Q: What is the starting design, and how does it sit on its target?

A: It is a nanobody against a DUF5615 family PIN-like protein from an uncultured Jannaschia species. All structures and binding effects here are predicted from modelled interfaces, not measured.

Target: MKLLFDQNLGHRLPLRLADLFPGSTQVRLIDLDRAPDTDIWENAAQEGFAIATRDVDLAEIATLRGAPPLVVWLRGGNSSTAAVEAALRARYVDIVAAEESGAACVEVWW

Starting nanobody: QVQLVETGGGLVQPGGSLRLSCTASGFNVGDYRMTWYRQAPGKQRELVAVITSIPDSPNYTDSVRGRFTISRDNTKNMVYLQMNSLKPEDTAVYYCNVGGNKSWGQGTQVTVSS

Numbering runs sequentially along each chain, not by an antibody scheme. The binder's Arg33, in CDR1, lies against the target's Val96 and forms salt bridges with its Glu99 and Glu100. From the framework, Tyr37 hydrogen-bonds to that Glu100, and Leu47 covers the target's helical Val93, Val96 and Ala97. In CDR2, Val50, Thr52 and Asn59 meet the target's Tyr92, while Thr52 also reaches its Leu20 and Pro55 rests on its Asp19. This design is the first reference.

Q: Does changing its Arg33 to Tyr make a better or a worse binder?

A: A far worse one, by prediction. No reliable pose emerges. Tyrosine lacks the positive charge that pairs with the target's Glu99 and Glu100, which probably explains the loss.

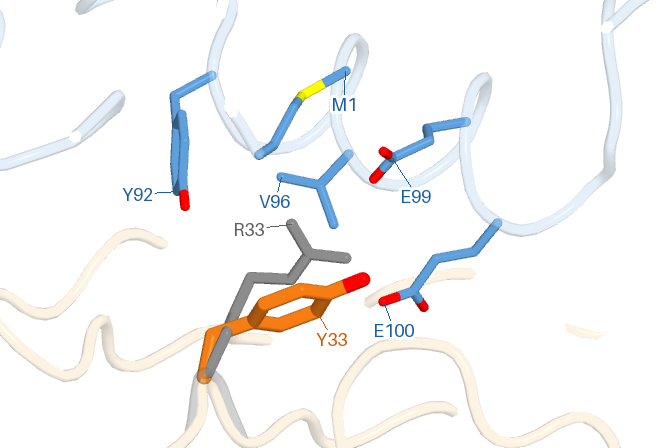
Arg33 to Tyr overlaid on the earlier pose near target Val96, Glu99 and Glu100, with the old side chain gray, the new one orange and target residues blue. Dashes in these pictures mark polar contacts in a single prediction; only those that persist from model to model count as bonds in the text.

Q: Would Ser57 to Tyr, in CDR2, strengthen the grip?

A: No, the modelled grip is much weaker. Serine only grazes the target's Asp19 and Leu20, and with tyrosine the binder has no dependable placement. The ring may be too large here.

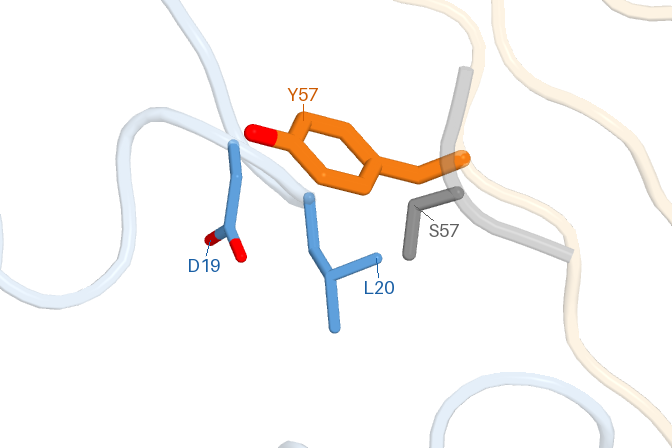
Ser57 to Tyr beside target Asp19 and Leu20.

Q: What is the expected effect of Thr52 to Ser?

A: It is expected to diminish binding sharply. Threonine nestles against the target's Leu20 and Tyr92, whereas serine merely brushes Asp19 and Tyr92. The missing methyl group seems to supply important packing.

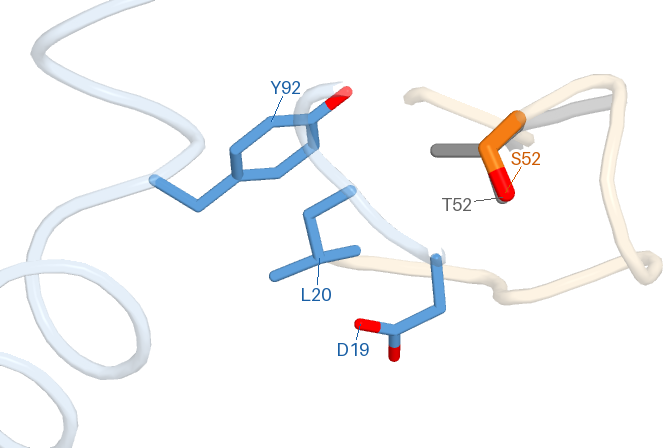
Thr52 to Ser with target Asp19, Leu20 and Tyr92.

Q: Would Thr35 to Ser, in CDR1, be worth keeping?

A: No, predicted binding declines. Either residue hardly reaches the target's Glu100, but the binder's Thr52 loses contact with the target's Leu20. Thr35 may support the binding surface indirectly.

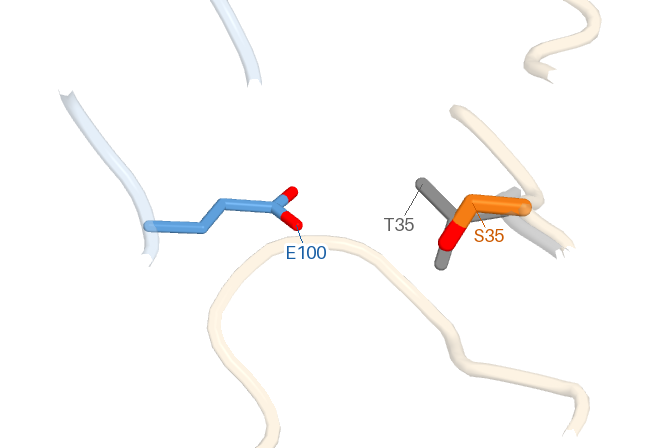
Thr35 to Ser near target Glu100.

Q: Does Asn59 to Ala impair binding?

A: No, it improves predicted binding, and this candidate becomes the reference. Alanine still sits against the target's Tyr92. The binder's Thr52 leaves that ring, while its Ser57 gains a hydrogen bond to the backbone of the target's Asp19. A smaller side chain may let CDR2 settle more favorably.

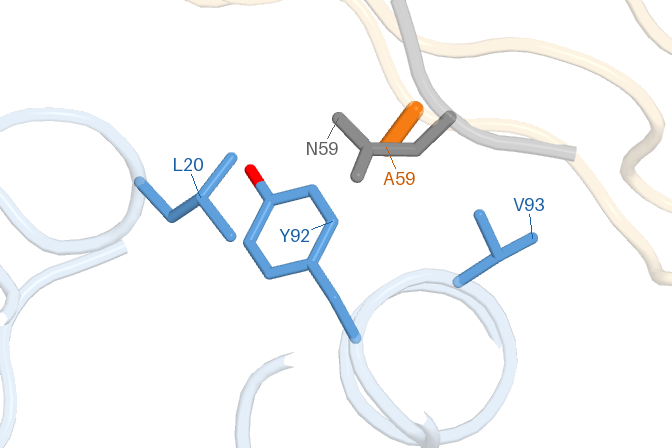
Asn59 to Ala with target Leu20, Tyr92 and Val93.

Q: Is the binder better or worse with Pro55 to Gly?

A: Much worse, in the prediction. Proline rests on the target's Asp19, but glycine makes no lasting contact, and the binder's Ser57 loses its new hydrogen bond. The binder's Thr52 and Ile54 pick up the target's Tyr92 and Pro22, respectively, without making up for it. Proline's rigidity probably helps shape the loop.

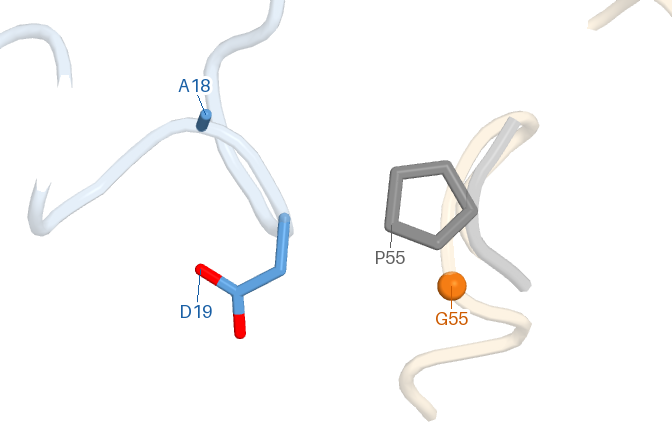
Pro55 to Gly beside target Ala18 and Asp19.

Q: Would Ser57 to Asp tighten the hold on the target?

A: No, it is predicted to loosen it greatly. Serine touches the target's Asp19 and bonds to its backbone, while the aspartate candidate finds no convincing pose. Aspartate is normally unable to donate a side-chain hydrogen bond, and may be repelled by Asp19.

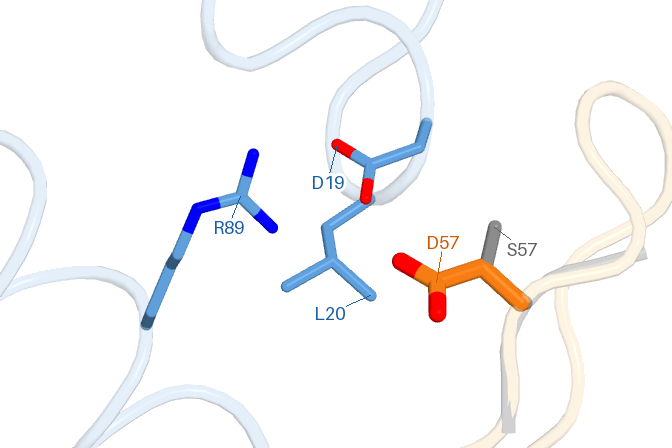
Ser57 to Asp overlaid on the earlier pose near target Asp19, Leu20 and Arg89.

Q: What should Gly99 to Arg, in CDR3, do to binding?

A: It is expected to enhance binding, and it joins Ala59 in the reference. Glycine scarcely meets the target's Glu100, whereas arginine forms a salt bridge with the target's Glu99. The binder's Arg33 also gains packing on that Glu100, and its Pro55 on the target's Pro22. Another positive charge appears to suit this acidic patch.

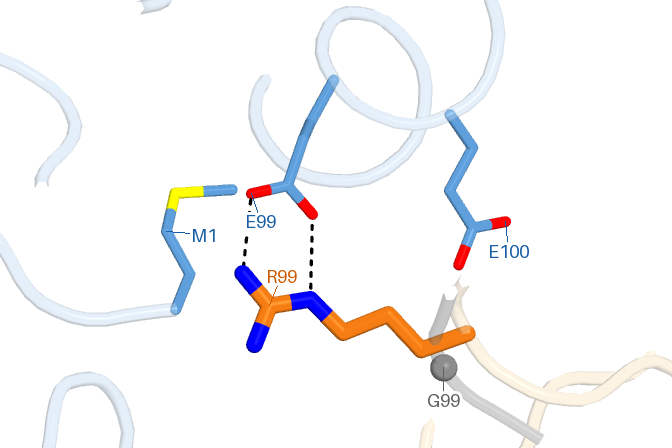
Gly99 to Arg with target Met1, Glu99 and Glu100.

Q: Is Arg33 to Pro worth adopting?

A: No, computed binding falls steeply, and the pose becomes uncertain. Proline cannot reproduce arginine's salt bridges to the target's Glu99 and Glu100 or its long reach over Val96, and it may also distort CDR1.

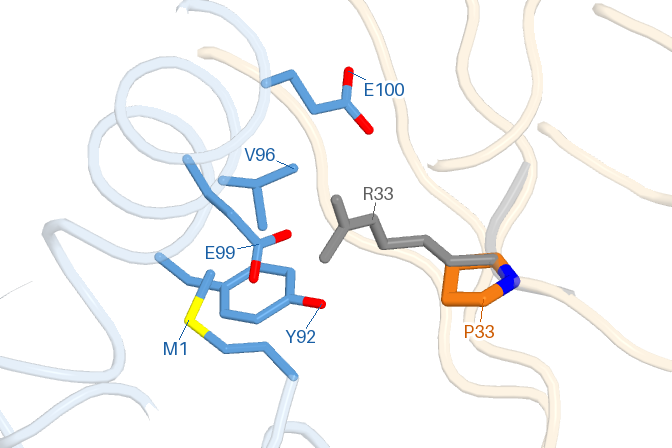
Arg33 to Pro overlaid on the earlier pose near target Val96, Glu99 and Glu100.

Q: Does Thr52 to Lys harm binding?

A: Yes, predicted binding is badly impaired. Threonine fits against the target's Leu20, while lysine yields no trustworthy arrangement. A long, charged chain probably fits poorly beside that leucine. With serine also faring badly, the position seems to need a close fit.

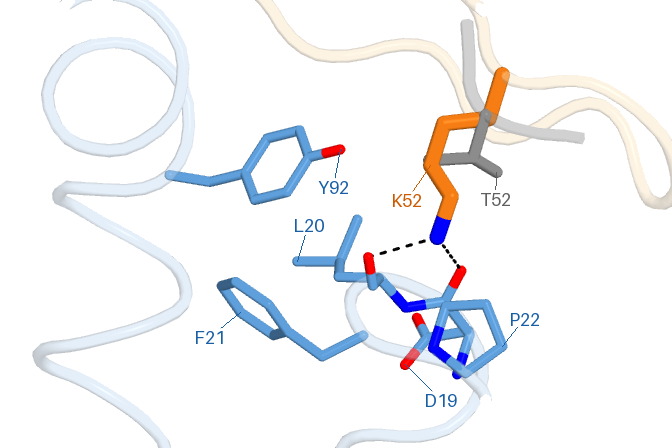
Thr52 to Lys with target Asp19, Leu20, Phe21, Pro22 and Tyr92.

Q: Does Ser57 to Thr give a better or a worse binder?

A: A better one, by prediction, so the reference now carries Thr57, Ala59 and Arg99. Threonine retains the packing and backbone hydrogen bond at the target's Asp19 and adds contact with its Leu20. The extra methyl group plausibly fills space without sacrificing the hydroxyl.

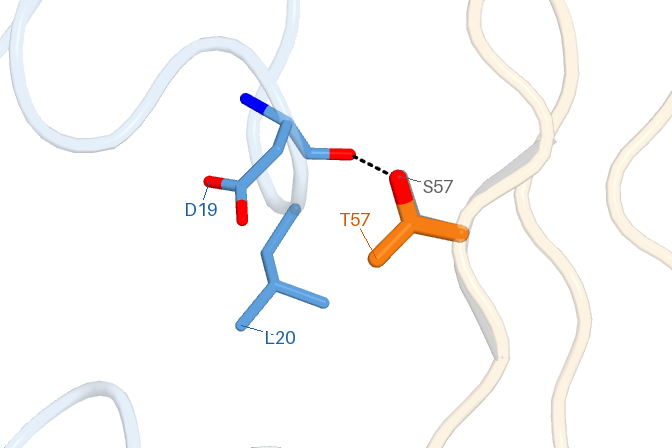
Ser57 to Thr beside target Asp19 and Leu20.

Q: Would Arg33 to Leu strengthen the grip?

A: No, the modelled grip weakens greatly. Both salt bridges go, along with packing on the target's Val96 and Glu100. Leucine only skims the target's Tyr92, which the binder's Thr52 now touches again. All three replacements so far lack a positive charge, suggesting that charge and reach matter here.

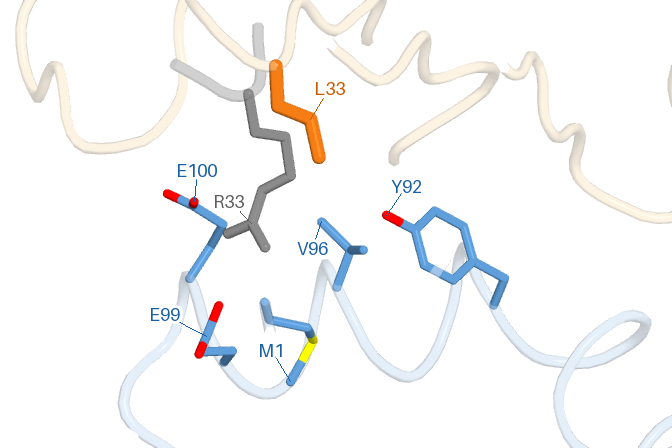
Arg33 to Leu with target Tyr92, Val96, Glu99 and Glu100.

Q: What effect is expected from Thr57 to Val?

A: It is expected to diminish binding. Valine has nearly the same shape and still meets the target's Asp19 and Leu20, but the hydrogen bond disappears, pointing to a role for the hydroxyl. The binder's Thr52 also loses its Leu20 contact and its own bond to the Asp19 backbone, both present in the reference, and Arg33 stops packing on the target's Glu100.

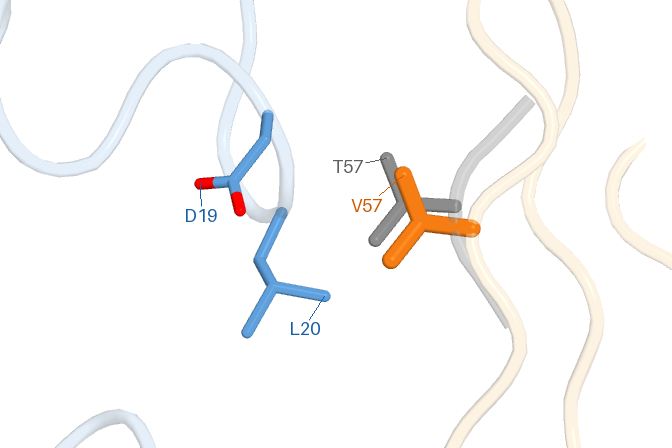
Thr57 to Val beside target Asp19 and Leu20.

Q: Would Thr57 to Leu be worth keeping?

A: No, predicted binding drops heavily. Leucine contacts the target's Asp19 and Leu20 without the hydrogen bond. The binder's Thr52 again gives up its backbone bond and Leu20 contact, meeting the target's Tyr92 instead. Added bulk probably compounds the missing hydroxyl.

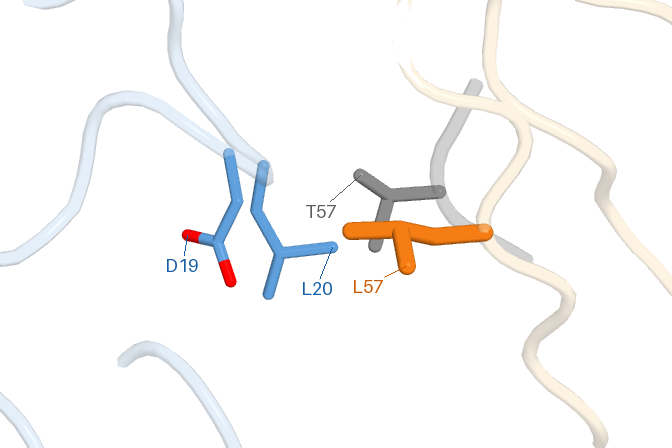
Thr57 to Leu beside target Asp19 and Leu20.

Q: Does Val50 to Arg impair binding?

A: Yes, severely, according to the prediction. Valine lies against the target's Tyr92, but arginine leaves the complex without a credible pose. A large, charged group is probably hard to accommodate on this hydrophobic stretch.

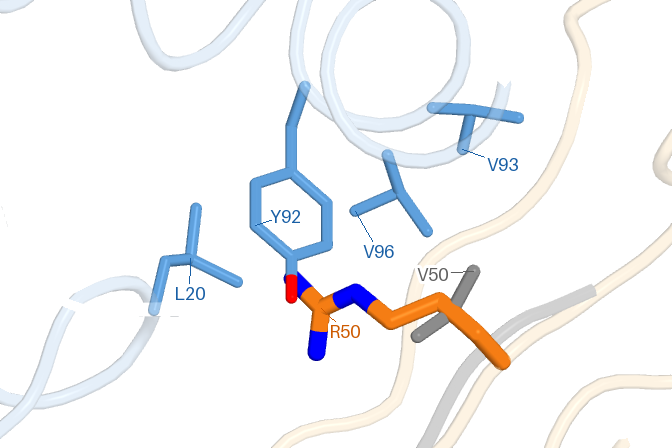
Val50 to Arg overlaid on the earlier pose near target Leu20, Tyr92, Val93 and Val96.

Q: Is the binder better or worse with Thr35 to Arg?

A: Far worse, as modelled. Threonine sits just at the edge of the target's Glu100, and arginine gives no reliable pose despite the nearby negative charge. Crowding is a possible cause, though the contacts do not settle it.

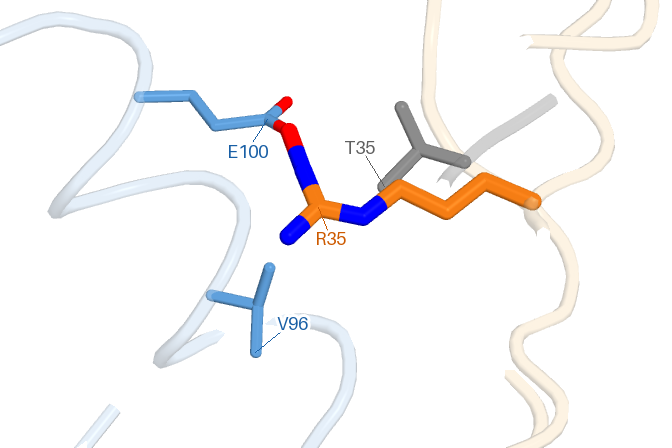
Thr35 to Arg near target Val96 and Glu100.

Q: Would Val50 to Pro firm up the grip?

A: No, predicted binding stays roughly where it was, and the reference keeps valine. Proline preserves contact with the target's Tyr92 and adds its Val93, with no clear benefit. Compact, nonpolar side chains seem to be tolerated here.

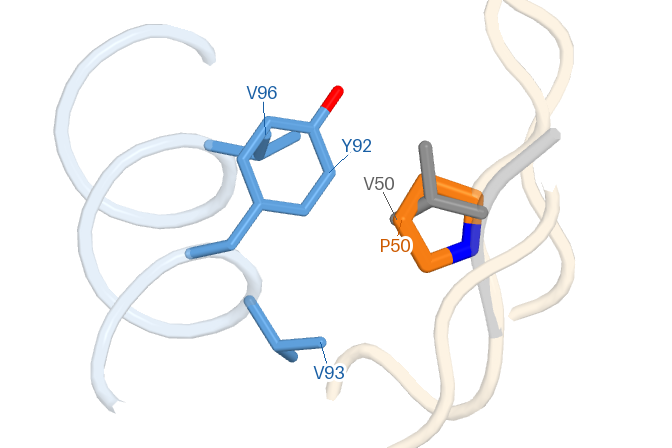
Val50 to Pro with target Tyr92, Val93 and Val96.

Q: What is the expected effect of Arg99 to Thr?

A: It is expected to reduce binding. The salt bridge to the target's Glu99 vanishes, threonine only brushes its Glu100, and the binder's Arg33 no longer packs there. This resembles the glycine version, suggesting that arginine's length and charge provide the benefit.

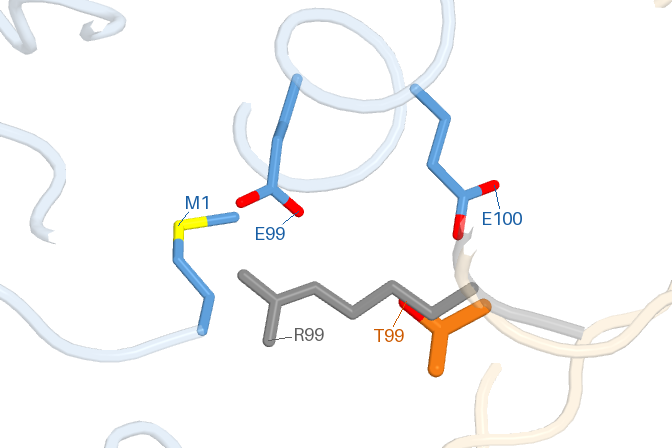
Arg99 to Thr with target Met1, Glu99 and Glu100.

Q: Which design comes out best overall?

A: The one combining Ser57 to Thr, Asn59 to Ala and Gly99 to Arg. It is predicted to bind far better than the starting design, and its interface is modelled with confidence.

Final nanobody: QVQLVETGGGLVQPGGSLRLSCTASGFNVGDYRMTWYRQAPGKQRELVAVITSIPDTPAYTDSVRGRFTISRDNTKNMVYLQMNSLKPEDTAVYYCNVRGNKSWGQGTQVTVSS

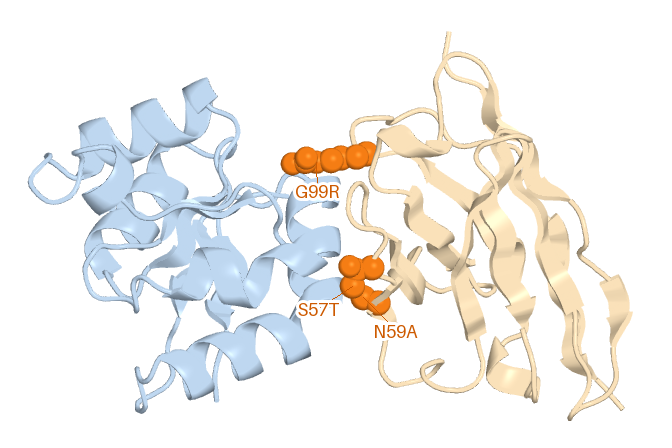
The whole final complex, with the target pale blue, the binder pale orange and the side chains that differ from the start as orange spheres.

Q: What does this target want from a binder?

A: The predictions favor long, positive side chains facing the target's Glu99 and Glu100, supplied by the binder's Arg33 and Arg99. At the target's Asp19 and Leu20, they favor threonines at binder positions 52 and 57, which combine compact packing with hydrogen bonds to the target backbone, and a rigid Pro55 between them. Against the target's Tyr92, they favor small nonpolar residues: alanine at binder position 59, and valine or proline at 50. The binder's Tyr37 and Leu47 also contribute contacts, but no candidate tests them.

The predictions disfavor uncharged replacements for either arginine, glycine at binder position 55, serine at 35 or 52, and bulk, negative charge or loss of the hydroxyl at 57. Positive charge is favored only where it seems to fit, since arginine at 35 or 50 and lysine at 52 all bring large predicted losses.